# Reading a minibinder interface on a TetR-like protein

A methionine stands out on one helix of the target, a TetR-like C-terminal domain-containing protein from Burkholderiaceae. Its flexible, greasy side chain lies against the starting design, a 64-residue minibinder.

Target sequence: MSHTAAQHHFGDMSGVLSELAASGHRRLASALSSAMQNVKATQAGRQAVAHAYVRFAVDNPDLFRLMSRNELLDATRPALLEARRINARALARLHGVDDASARDSDQYGGPDIKQAIGMTSAWAYVHGLASLLIDGRLNALATATEGVRDAEDLVTAAIEQVRLVQSAPPERTKRG

Starting binder: MSPLKQLKKDTKDDPEVKKIVEALIKLIEKEPRSEDGKEFLDKYDEEVWRLLLKILKEIIENNK

Co-folded model of the target and the binder:
């Protein structure tokens, strides 16, 4: 009984938190899209999106954390579902996949397995960097590293220097 | 001045956030005999409540 009452209150609060998380997803998607403005889907564009992702987390740490706390959210809410879908499309640019090249068959039109692995890897990397940074988990490493002012510098350097190339094979495109 | 009244004032020009704040106020007003939200806070996990208010404050500051 008390267990059921507690879940009911979280259910009511879950609606509010879900609308807030949906707002977070839309704000993140906007930031990622702005970072790609006037930048082609290249390594520089992927880095710009990665920087924007981390920047969003740094500027909105508690909102960023809420967006991943599914136990507090109601995934059936239309606003949250739509906002996550918009954000997923923007996040695809971390791998270099353009929305327009997504697919012709929208019933079965997802990325192929190779593209999905690349998208997953790029997202996991940038999400991990952002999460570790805002949780202070990189502070000791940054302090121990000569030439790095703080953890944010370390993350910036990682984005600039590490190449998670799981995008479509570069040799696929014919020059001709 | 209660934190909820200040939130309502601070968010009136942001339609998305205003809608969220209105939903929060409505939720709190459903609690019997709640006075300026104090009894409401005792009923909910303090961590979740603080997180909600902290996030709304973040959004307001970032919109400036």
């Amino acid at each position: 009984m008390s267990h059921t009452a507690a879940q009911h209150h979280f259910g009511d609060m879950s609606g509010v938190l879900s609308e807030l998380a949906a707002s977070g997803h839309r704000r993140l998607a906007s930031a990622l899209s702005s970072a790609m403005q006037n930048v082609k889907a290249t390594q520089a564009g992927r880095q710009a999106v990665a920087h924007a992702y981390v920047r969003f987390a740094v500027d909105n740490p508690d909102l960023f954390r809420l967006m991943s706390r599914n136990e507090l959210l109601d995934a059936t809410r239309p606003a949250l579902l739509e906002a996550r879908r918009i954000n997923a499309r923007a996040l695809a640019r971390l791998h270099g996949v353009d929305d327009a090249s997504a697919r012709d068959s929208d019933q079965y039109g997802g990325p192929d397995i190779k593209q999905a692995i690349g998208m997953t890897s790029a997202w996991a990397y940038v999400h991990g960097l952002a999460s570790l940074l805002i949780d202070g988990r990189l502070n000791a490493l940054a302090t121990a590293t000569e030439g790095v002012r703080d953890a944010e510098d370390l993350v910036t350097a990682a984005i600039e220097q590490v190449r998670l190339v799981q995008s479509a094979p570069p040799e696929r495109t014919k020059r001709g | 001045m209660s934190p909820l009244k200040q939130l309502k004032k601070d968010t009136k020009d942001d339609p998305e956030v205003k809608k969220i704040v209105e939903a929060l106020i409505k939720l709190i007003e459903k609690e019997p005999r709640s006075e300026d939200g104090k009894e409401f806070l005792d009923k909910y996990d303090e961590e979740v409540w603080r997180l909600l208010l902290k996030i709304l404050k973040e959004i307001i500051e970032n919109n400036k």

That methionine, Met13, belongs to a hydrophobic patch on the target with Val16, Leu17, Leu20, Leu63 and Leu66. The target also offers charges at Arg26, Arg27 and Asp62. Each step makes substitutions in the binder and compares the result with the running best, initially the starting design. All structures and binding effects here are computed, and only experiments could confirm them.

## Step 1

What follows from Leu27 to Arg in helix 2 and Ile55 to Leu in helix 3?

Predicted binding is far worse. Leu27 lay against target Asp12 and Met13, and Ile55 against target Leu20, Asp62, Leu63 and Leu66. The variant cannot be placed reliably. A charge beside Met13 may be costly, but either substitution could be responsible.

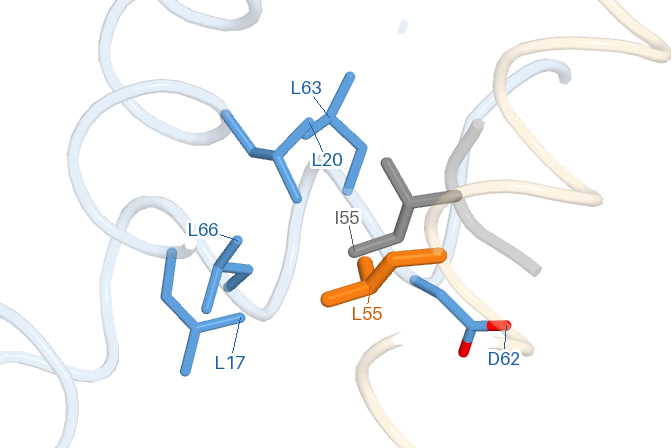
Ile55 to Leu near target Leu20, Leu63 and Leu66, with the old side chain gray, the new one orange and target residues blue. Dashes in these pictures mark polar contacts in a single prediction; some don't hold up in repeat predictions, and the text doesn't count them.

## Step 2

How do Glu16 to Gln in helix 2 and Asp45 to Asn in helix 3 fare?

The pair is far inferior by the score. Glu16 formed salt bridges with target Arg26 and Arg27 and a hydrogen bond to Ser23, whereas neutral Gln16 only grazes Ser23 and Arg26. Position 45 loses faint contact with target Phe10, and binder Tyr44 leaves target Met13. Lost charge pairing is the likeliest cause.

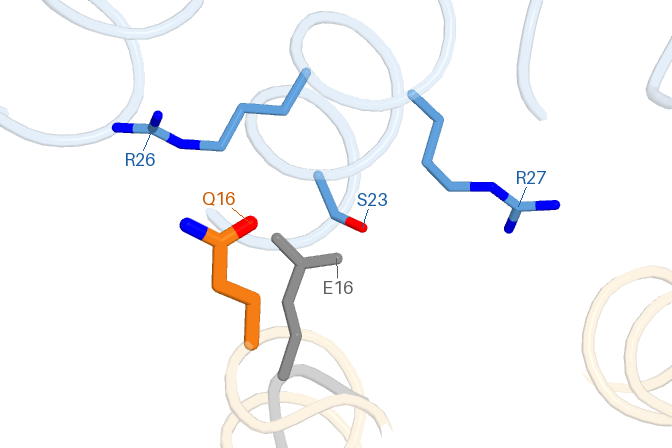
Glu16 to Gln beside target Ser23, Arg26 and Arg27.

## Step 3

What happens with Phe40 to Ile in a loop and Val48 to Pro in helix 3?

Predicted binding is about the same, and the starting design stays. Position 40 lets go of target Met13, while position 48 moves from target Phe10 to Met13, perhaps compensating. Binder Tyr44 and Ile59 also lose their packing on target Met13 and Leu63, respectively.

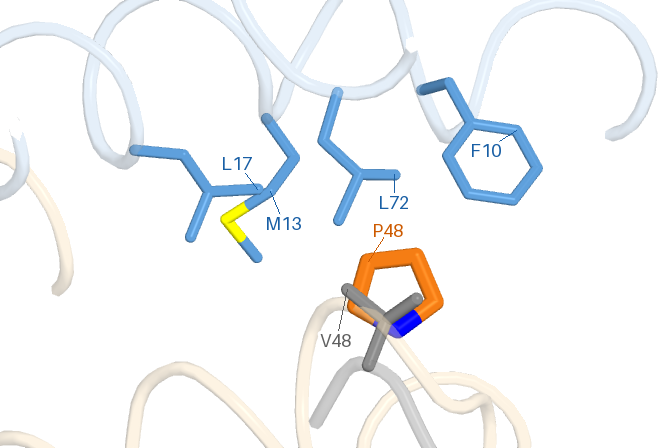
Val48 to Pro near target Phe10 and Met13.

## Step 4

What comes of Glu31 to Met in a loop and Leu52 to Ala in helix 3?

This design is predicted to bind better and becomes the running best. Leu52 pressed on target Met13, Val16 and Leu17, while Ala52 merely brushes Leu17 and Leu20. Position 31, previously without a steady partner, just reaches target Met13.

Elsewhere, binder Leu24 and Val48 gain contact with target Met13 as binder Tyr44 loses it, and binder Asp45 meets target His9. The small alanine may let neighbours settle closer, though neither substitution is tested alone.

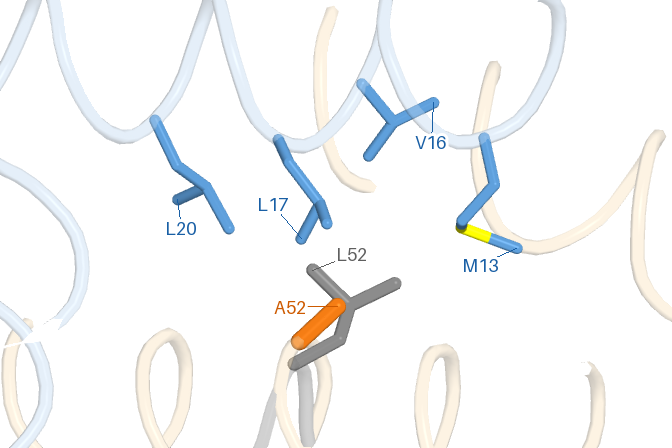
Leu52 to Ala with target Met13, Val16, Leu17 and Leu20.

## Step 5

How does the design respond to Glu16 to His and Leu24 to Arg, both in helix 2?

It is far inferior by the score, with no dependable bound arrangement. Histidine removes the negative charge facing target Arg26 and Arg27, and arginine puts a charge where Leu24 covered target Met13 and Val16. Either mismatch could account for the result.

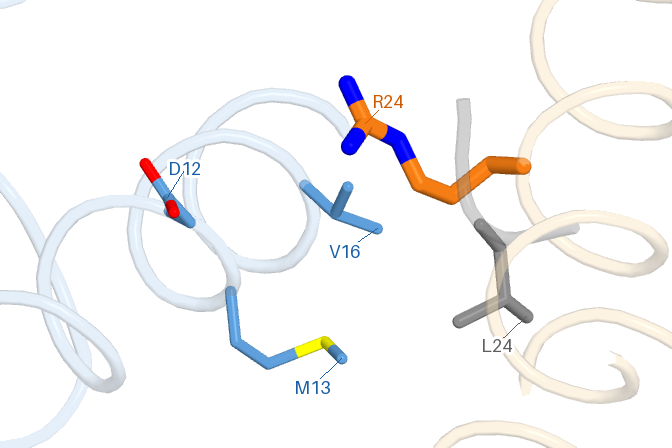
Leu24 to Arg, overlaid on the earlier design's pose, near target Asp12, Met13 and Val16.

## Step 6

What is the effect of Glu16 to Ala with Lys54 to His in helix 3?

The variant is predicted to bind far worse, and its position on the target is uncertain. Glu16 paired with target Arg26 and Arg27, and Lys54 with target Asp62. Alanine is uncharged and histidine mostly so, which probably removes attraction in separate parts of the site.

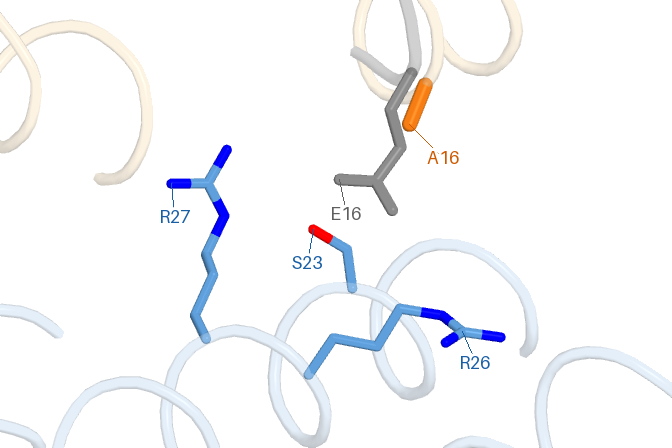
Glu16 to Ala beside target Ser23, Arg26 and Arg27.

## Step 7

Where do Ile55 to Lys and Glu58 to Leu, both in helix 3, leave the design?

They leave it far inferior by the score, without a trustworthy pose. Lysine brings charge to the target leucines that surrounded Ile55. Leucine cannot reproduce the hydrogen bonds from Glu58 to the backbone of target Asp62 and Leu63. Both changes plausibly contribute.

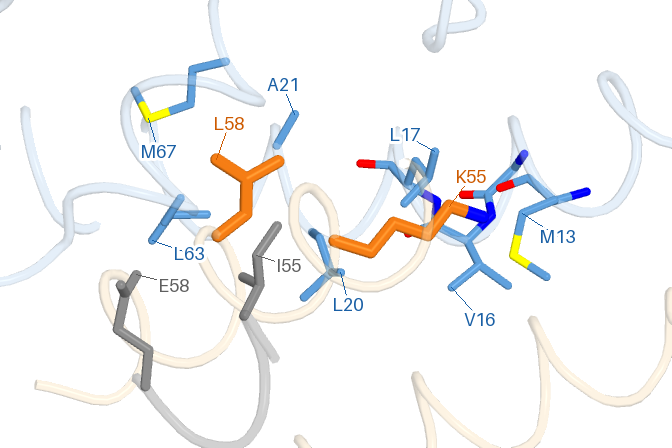
Ile55 to Lys and Glu58 to Leu, overlaid on the earlier design's pose, with target Leu17, Leu20 and Leu63.

## Step 8

What do Asp45 to Val and Ile55 to Val do in helix 3?

The result is superior by the score, and both are carried forward. Val55 keeps the packing on target Leu20, Asp62, Leu63 and Leu66 with a smaller branched side chain. Position 45 trades a hydrogen bond to target His9 for light contact with Met13, and binder Asn63 loses its hydrogen bond to target Arg27. These contacts do not explain the gain.

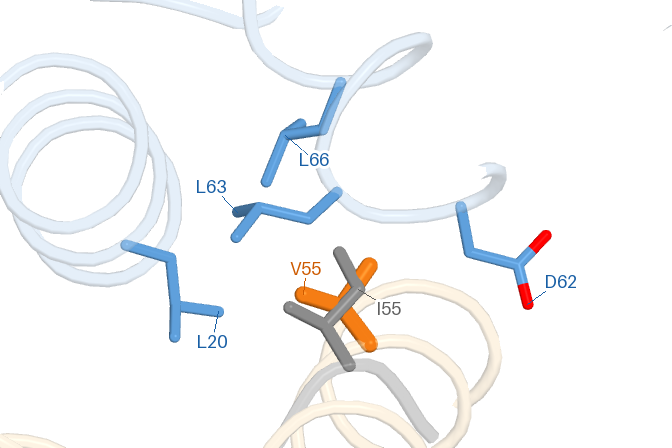
Ile55 to Val among target Leu20, Asp62, Leu63 and Leu66.

## Step 9

How do Leu24 to His and Ala52 to Glu compare with the running best?

Modelled binding is far worse. Leu24 covered target Met13 and Val16, but His24 hardly reaches Val16. Glu52 now presses on target Val16 and Leu17, and binder Asn63 regains its bond to target Arg27. Burying a carboxylate against nonpolar side chains probably costs more than the added contact returns, although His24 may share the blame.

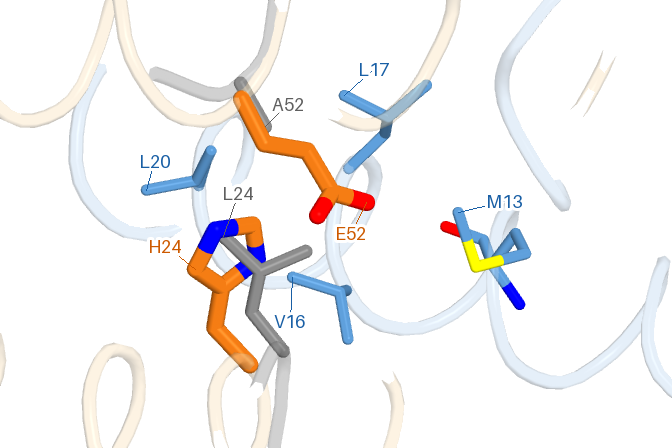
Leu24 to His and Ala52 to Glu near target Met13, Val16 and Leu17.

## Step 10

What results from Met31 to Glu in the loop and Leu56 to Ile in helix 3?

This pair is far inferior by the score. Neither residue at 31 has a steady partner here, and either residue at 56 rests on target Leu20. Binder Leu24 loses its packing on target Val16, but the contacts otherwise offer little explanation for so large a drop.

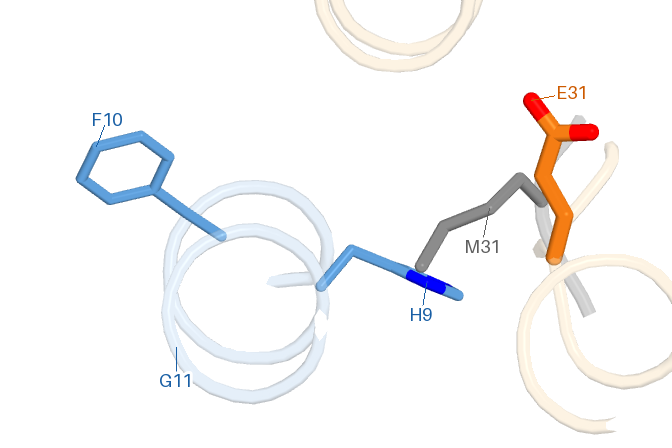
Met31 to Glu with target His9, Phe10 and Gly11.

## Step 11

What about Leu27 to Val with Asn63 to Glu, near the end of helix 3?

The score is essentially level, so neither is kept. Val27 holds the same contacts with target Asp12 and Met13. Glu63 turns a glancing contact with target Arg27 into a salt bridge, which may add little because binder Asp14 already pairs with that arginine.

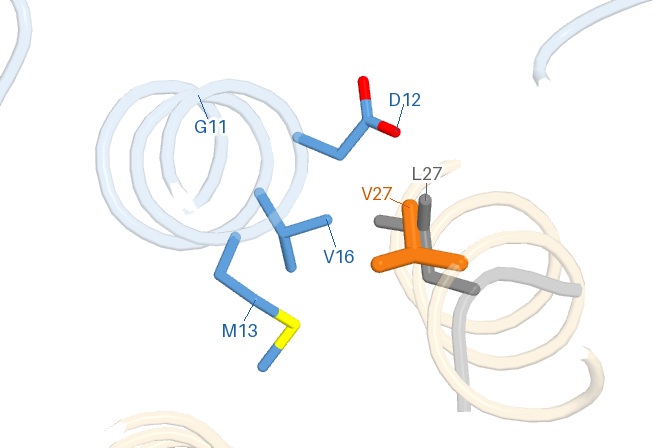
Leu27 to Val beside target Asp12 and Met13.

## Step 12

How do Asp14 to Asn in a loop and Glu16 to Gly turn out?

The design is predicted to bind far worse, and no reliable complex emerges. In the running best, Asp14 pairs with target Arg27, and Glu16 with target Arg26 and Ser23. Removing both acids likely leaves the arginines without partners, and glycine may also loosen helix 2.

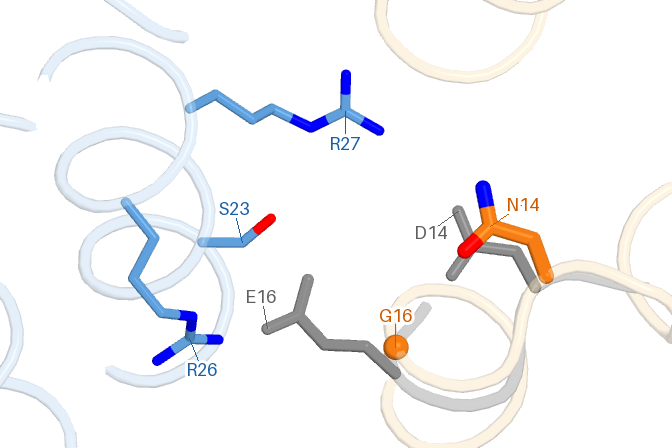
Asp14 to Asn and Glu16 to Gly near target Ser23, Arg26 and Arg27.

## Step 13

What follows from Ile20 to Phe and Leu24 to Ser in helix 2?

By the score, the variant is far inferior, and its placement is unresolved. Ile20 fitted against target Glu19 and Leu20, and Leu24 against target Met13 and Val16. The bulky ring may crowd the interface, while a polar hydroxyl may suit the greasy patch poorly.

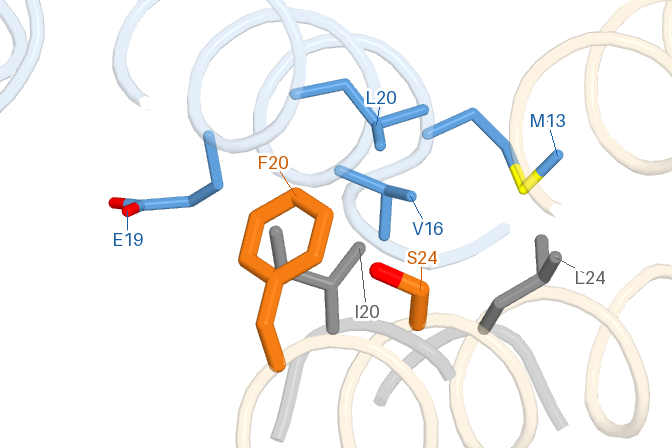
Ile20 to Phe and Leu24 to Ser, overlaid on the earlier design's pose, with target Met13, Val16, Glu19 and Leu20.

## Step 14

What happens with Leu24 to Ala and, in helix 3, Tyr44 to Gln?

Predicted binding hardly changes, and the running best stands. Ala24 retains target Val16 but not Met13. Gln44 skims target Phe10, whereas Tyr44 had no steady contact. Binder Pro32, Val48 and Trp49 gain packing on target His9, Phe10 and Met13, respectively, which may offset the smaller side chain at 24.

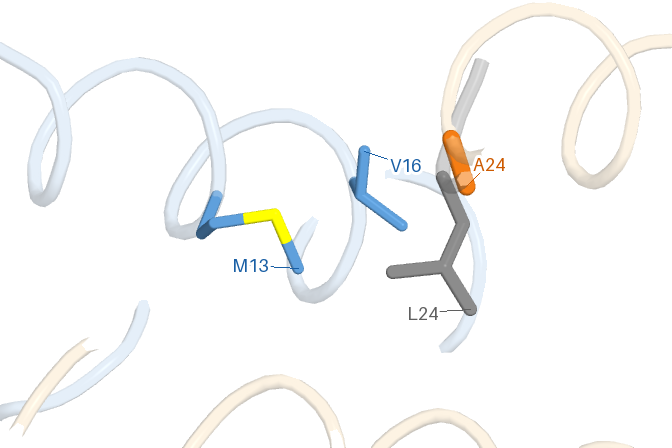
Leu24 to Ala beside target Met13 and Val16.

## Step 15

How does Leu27 to Val fare alongside Asp42 to Ser in a loop?

The pair roughly ties by the score and is not adopted. Val27 preserves packing on target Asp12 and Met13, and Ser42, like the aspartate, only grazes target Phe10. Together with step 11, this suggests that position 27 tolerates a smaller hydrophobic residue.

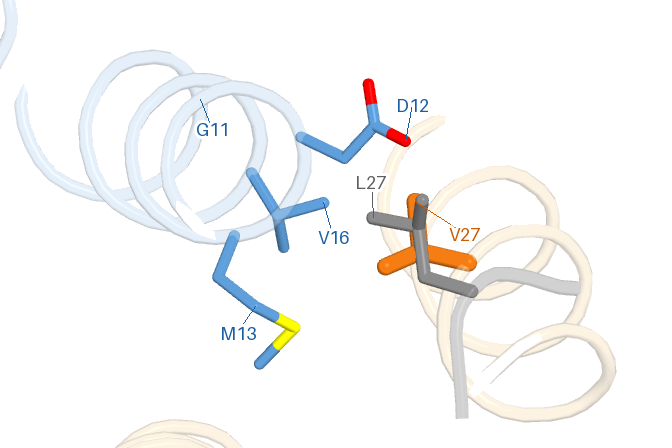
Leu27 to Val with target Gly11, Asp12, Met13 and Val16.

## Step 16

What is the effect of Asp42 to Gly and Tyr44 to Ile?

Computed binding is far worse. Gly42 loses a faint contact with target Phe10, yet the previously unengaged position 44 now rests on that ring, and binder Leu27 gains target Val16. The contacts leave the decline unexplained, though glycine might make the loop too flexible.

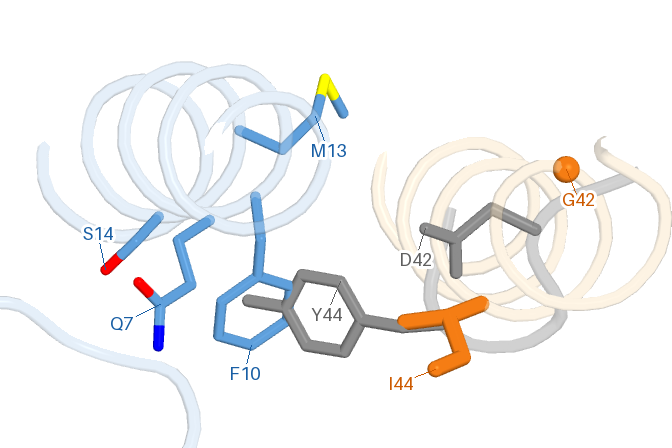
Asp42 to Gly and Tyr44 to Ile near target Phe10, Met13 and Ser14.

## Step 17

What comes of combining Val48 to Pro with Glu58 to Leu?

The combination is far inferior by the score and has no convincing pose. Val48 lay on target Met13 and Leu17, and Glu58 bonded to the backbone of target Asp62 and Leu63. Proline can disrupt helices, but was tolerated in the different setting of step 3. Suspicion therefore leans toward Leu58, also present in step 7.

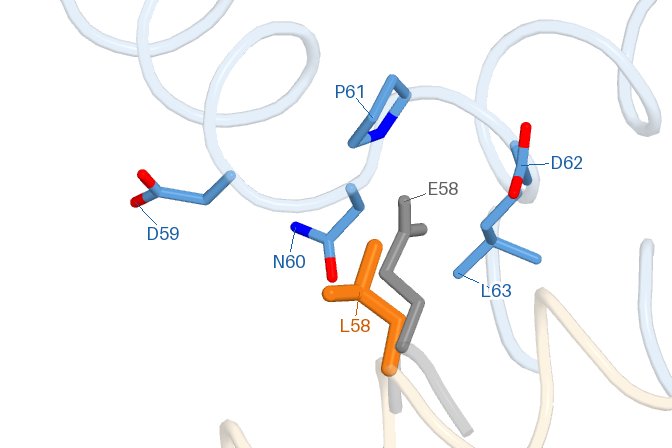
Glu58 to Leu beside target Asn60, Pro61, Asp62 and Leu63.

## Step 18

How does the design respond to Ala23 to Met in helix 2 and Val48 to Asn?

It is predicted to bind better and becomes the running best. Ala23 scarcely reached target Val16, whereas the longer Met23 lies along Val16 and Glu19. Asn48 keeps the packing on target Met13 and Leu17. Binder Tyr44 now settles on target Met13 and Ser14 and hydrogen-bonds to the backbone of target Leu72. The broader interface probably helps, but the credit cannot be divided between the substitutions.

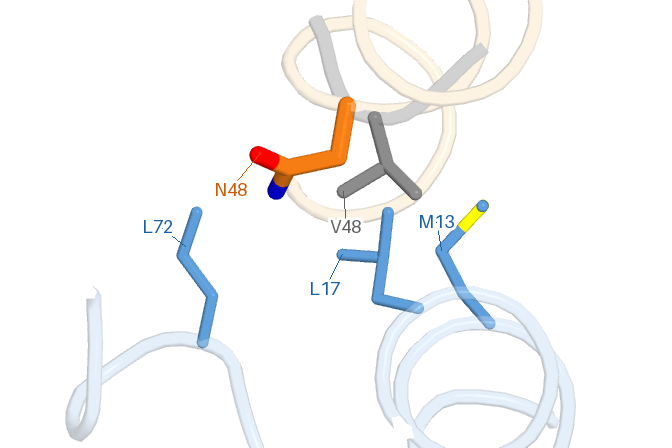
Val48 to Asn with target Met13, Leu17 and Leu72.

## Step 19

What results from Val17 to Leu in helix 2 and Lys38 to Gly in a loop?

The score is about unchanged, and neither is retained. Position 17 still only brushes target Arg27, and position 38 still lacks a steady partner. Added packing of binder Met23 on target Gly15 and binder Asn62 on target Asp59 brings no evident benefit.

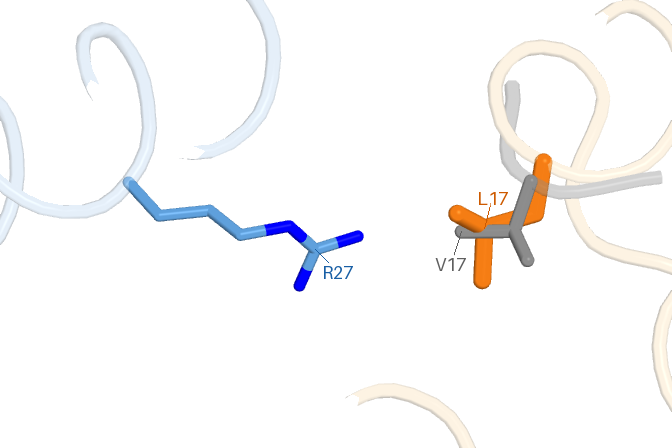
Val17 to Leu near target Arg27.

## What this target wants from a binder

The overall best design comes from step 18: MSPLKQLKKDTKDDPEVKKIVEMLIKLIEKMPRSEDGKEFLDKYVEENWRLALKVLKEIIENNK

It carries Ala23 to Met, Glu31 to Met, Asp45 to Val, Val48 to Asn, Leu52 to Ala and Ile55 to Val. It is predicted to bind far better than the start, with a confidently modelled interface.

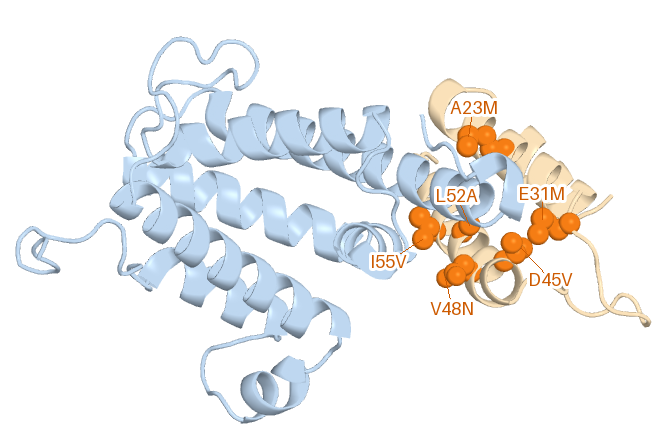
The final complex, with the target pale blue, the binder pale orange and side chains that differ from the start as orange spheres.

The predictions favor a hydrophobic centre with carefully sized side chains. Binder Ile20, Met23, Leu24 and Leu27 follow the target helix from Asp12 to Leu20, with smaller nonpolar residues apparently tolerated at 24 and 27. Binder Val55, Leu56 and Ile59 cover the target leucines, beside a small Ala52. Binder Tyr44, Val45 and Asn48 gather around target Met13, so this part of the site can accommodate some polarity.

Around that centre, the predictions favor acids at binder positions 14 and 16 facing the target arginines, lysine at 54 facing target Asp62, and glutamate at 58 accepting backbone hydrogen bonds despite the nearby negative charge.

They disfavor removing those acids, introducing charge at binder positions 24, 27, 52 or 55, and combining a bulky ring at 20 with a polar residue at 24. Because the substitutions come in pairs, each preference at a single position remains an inference.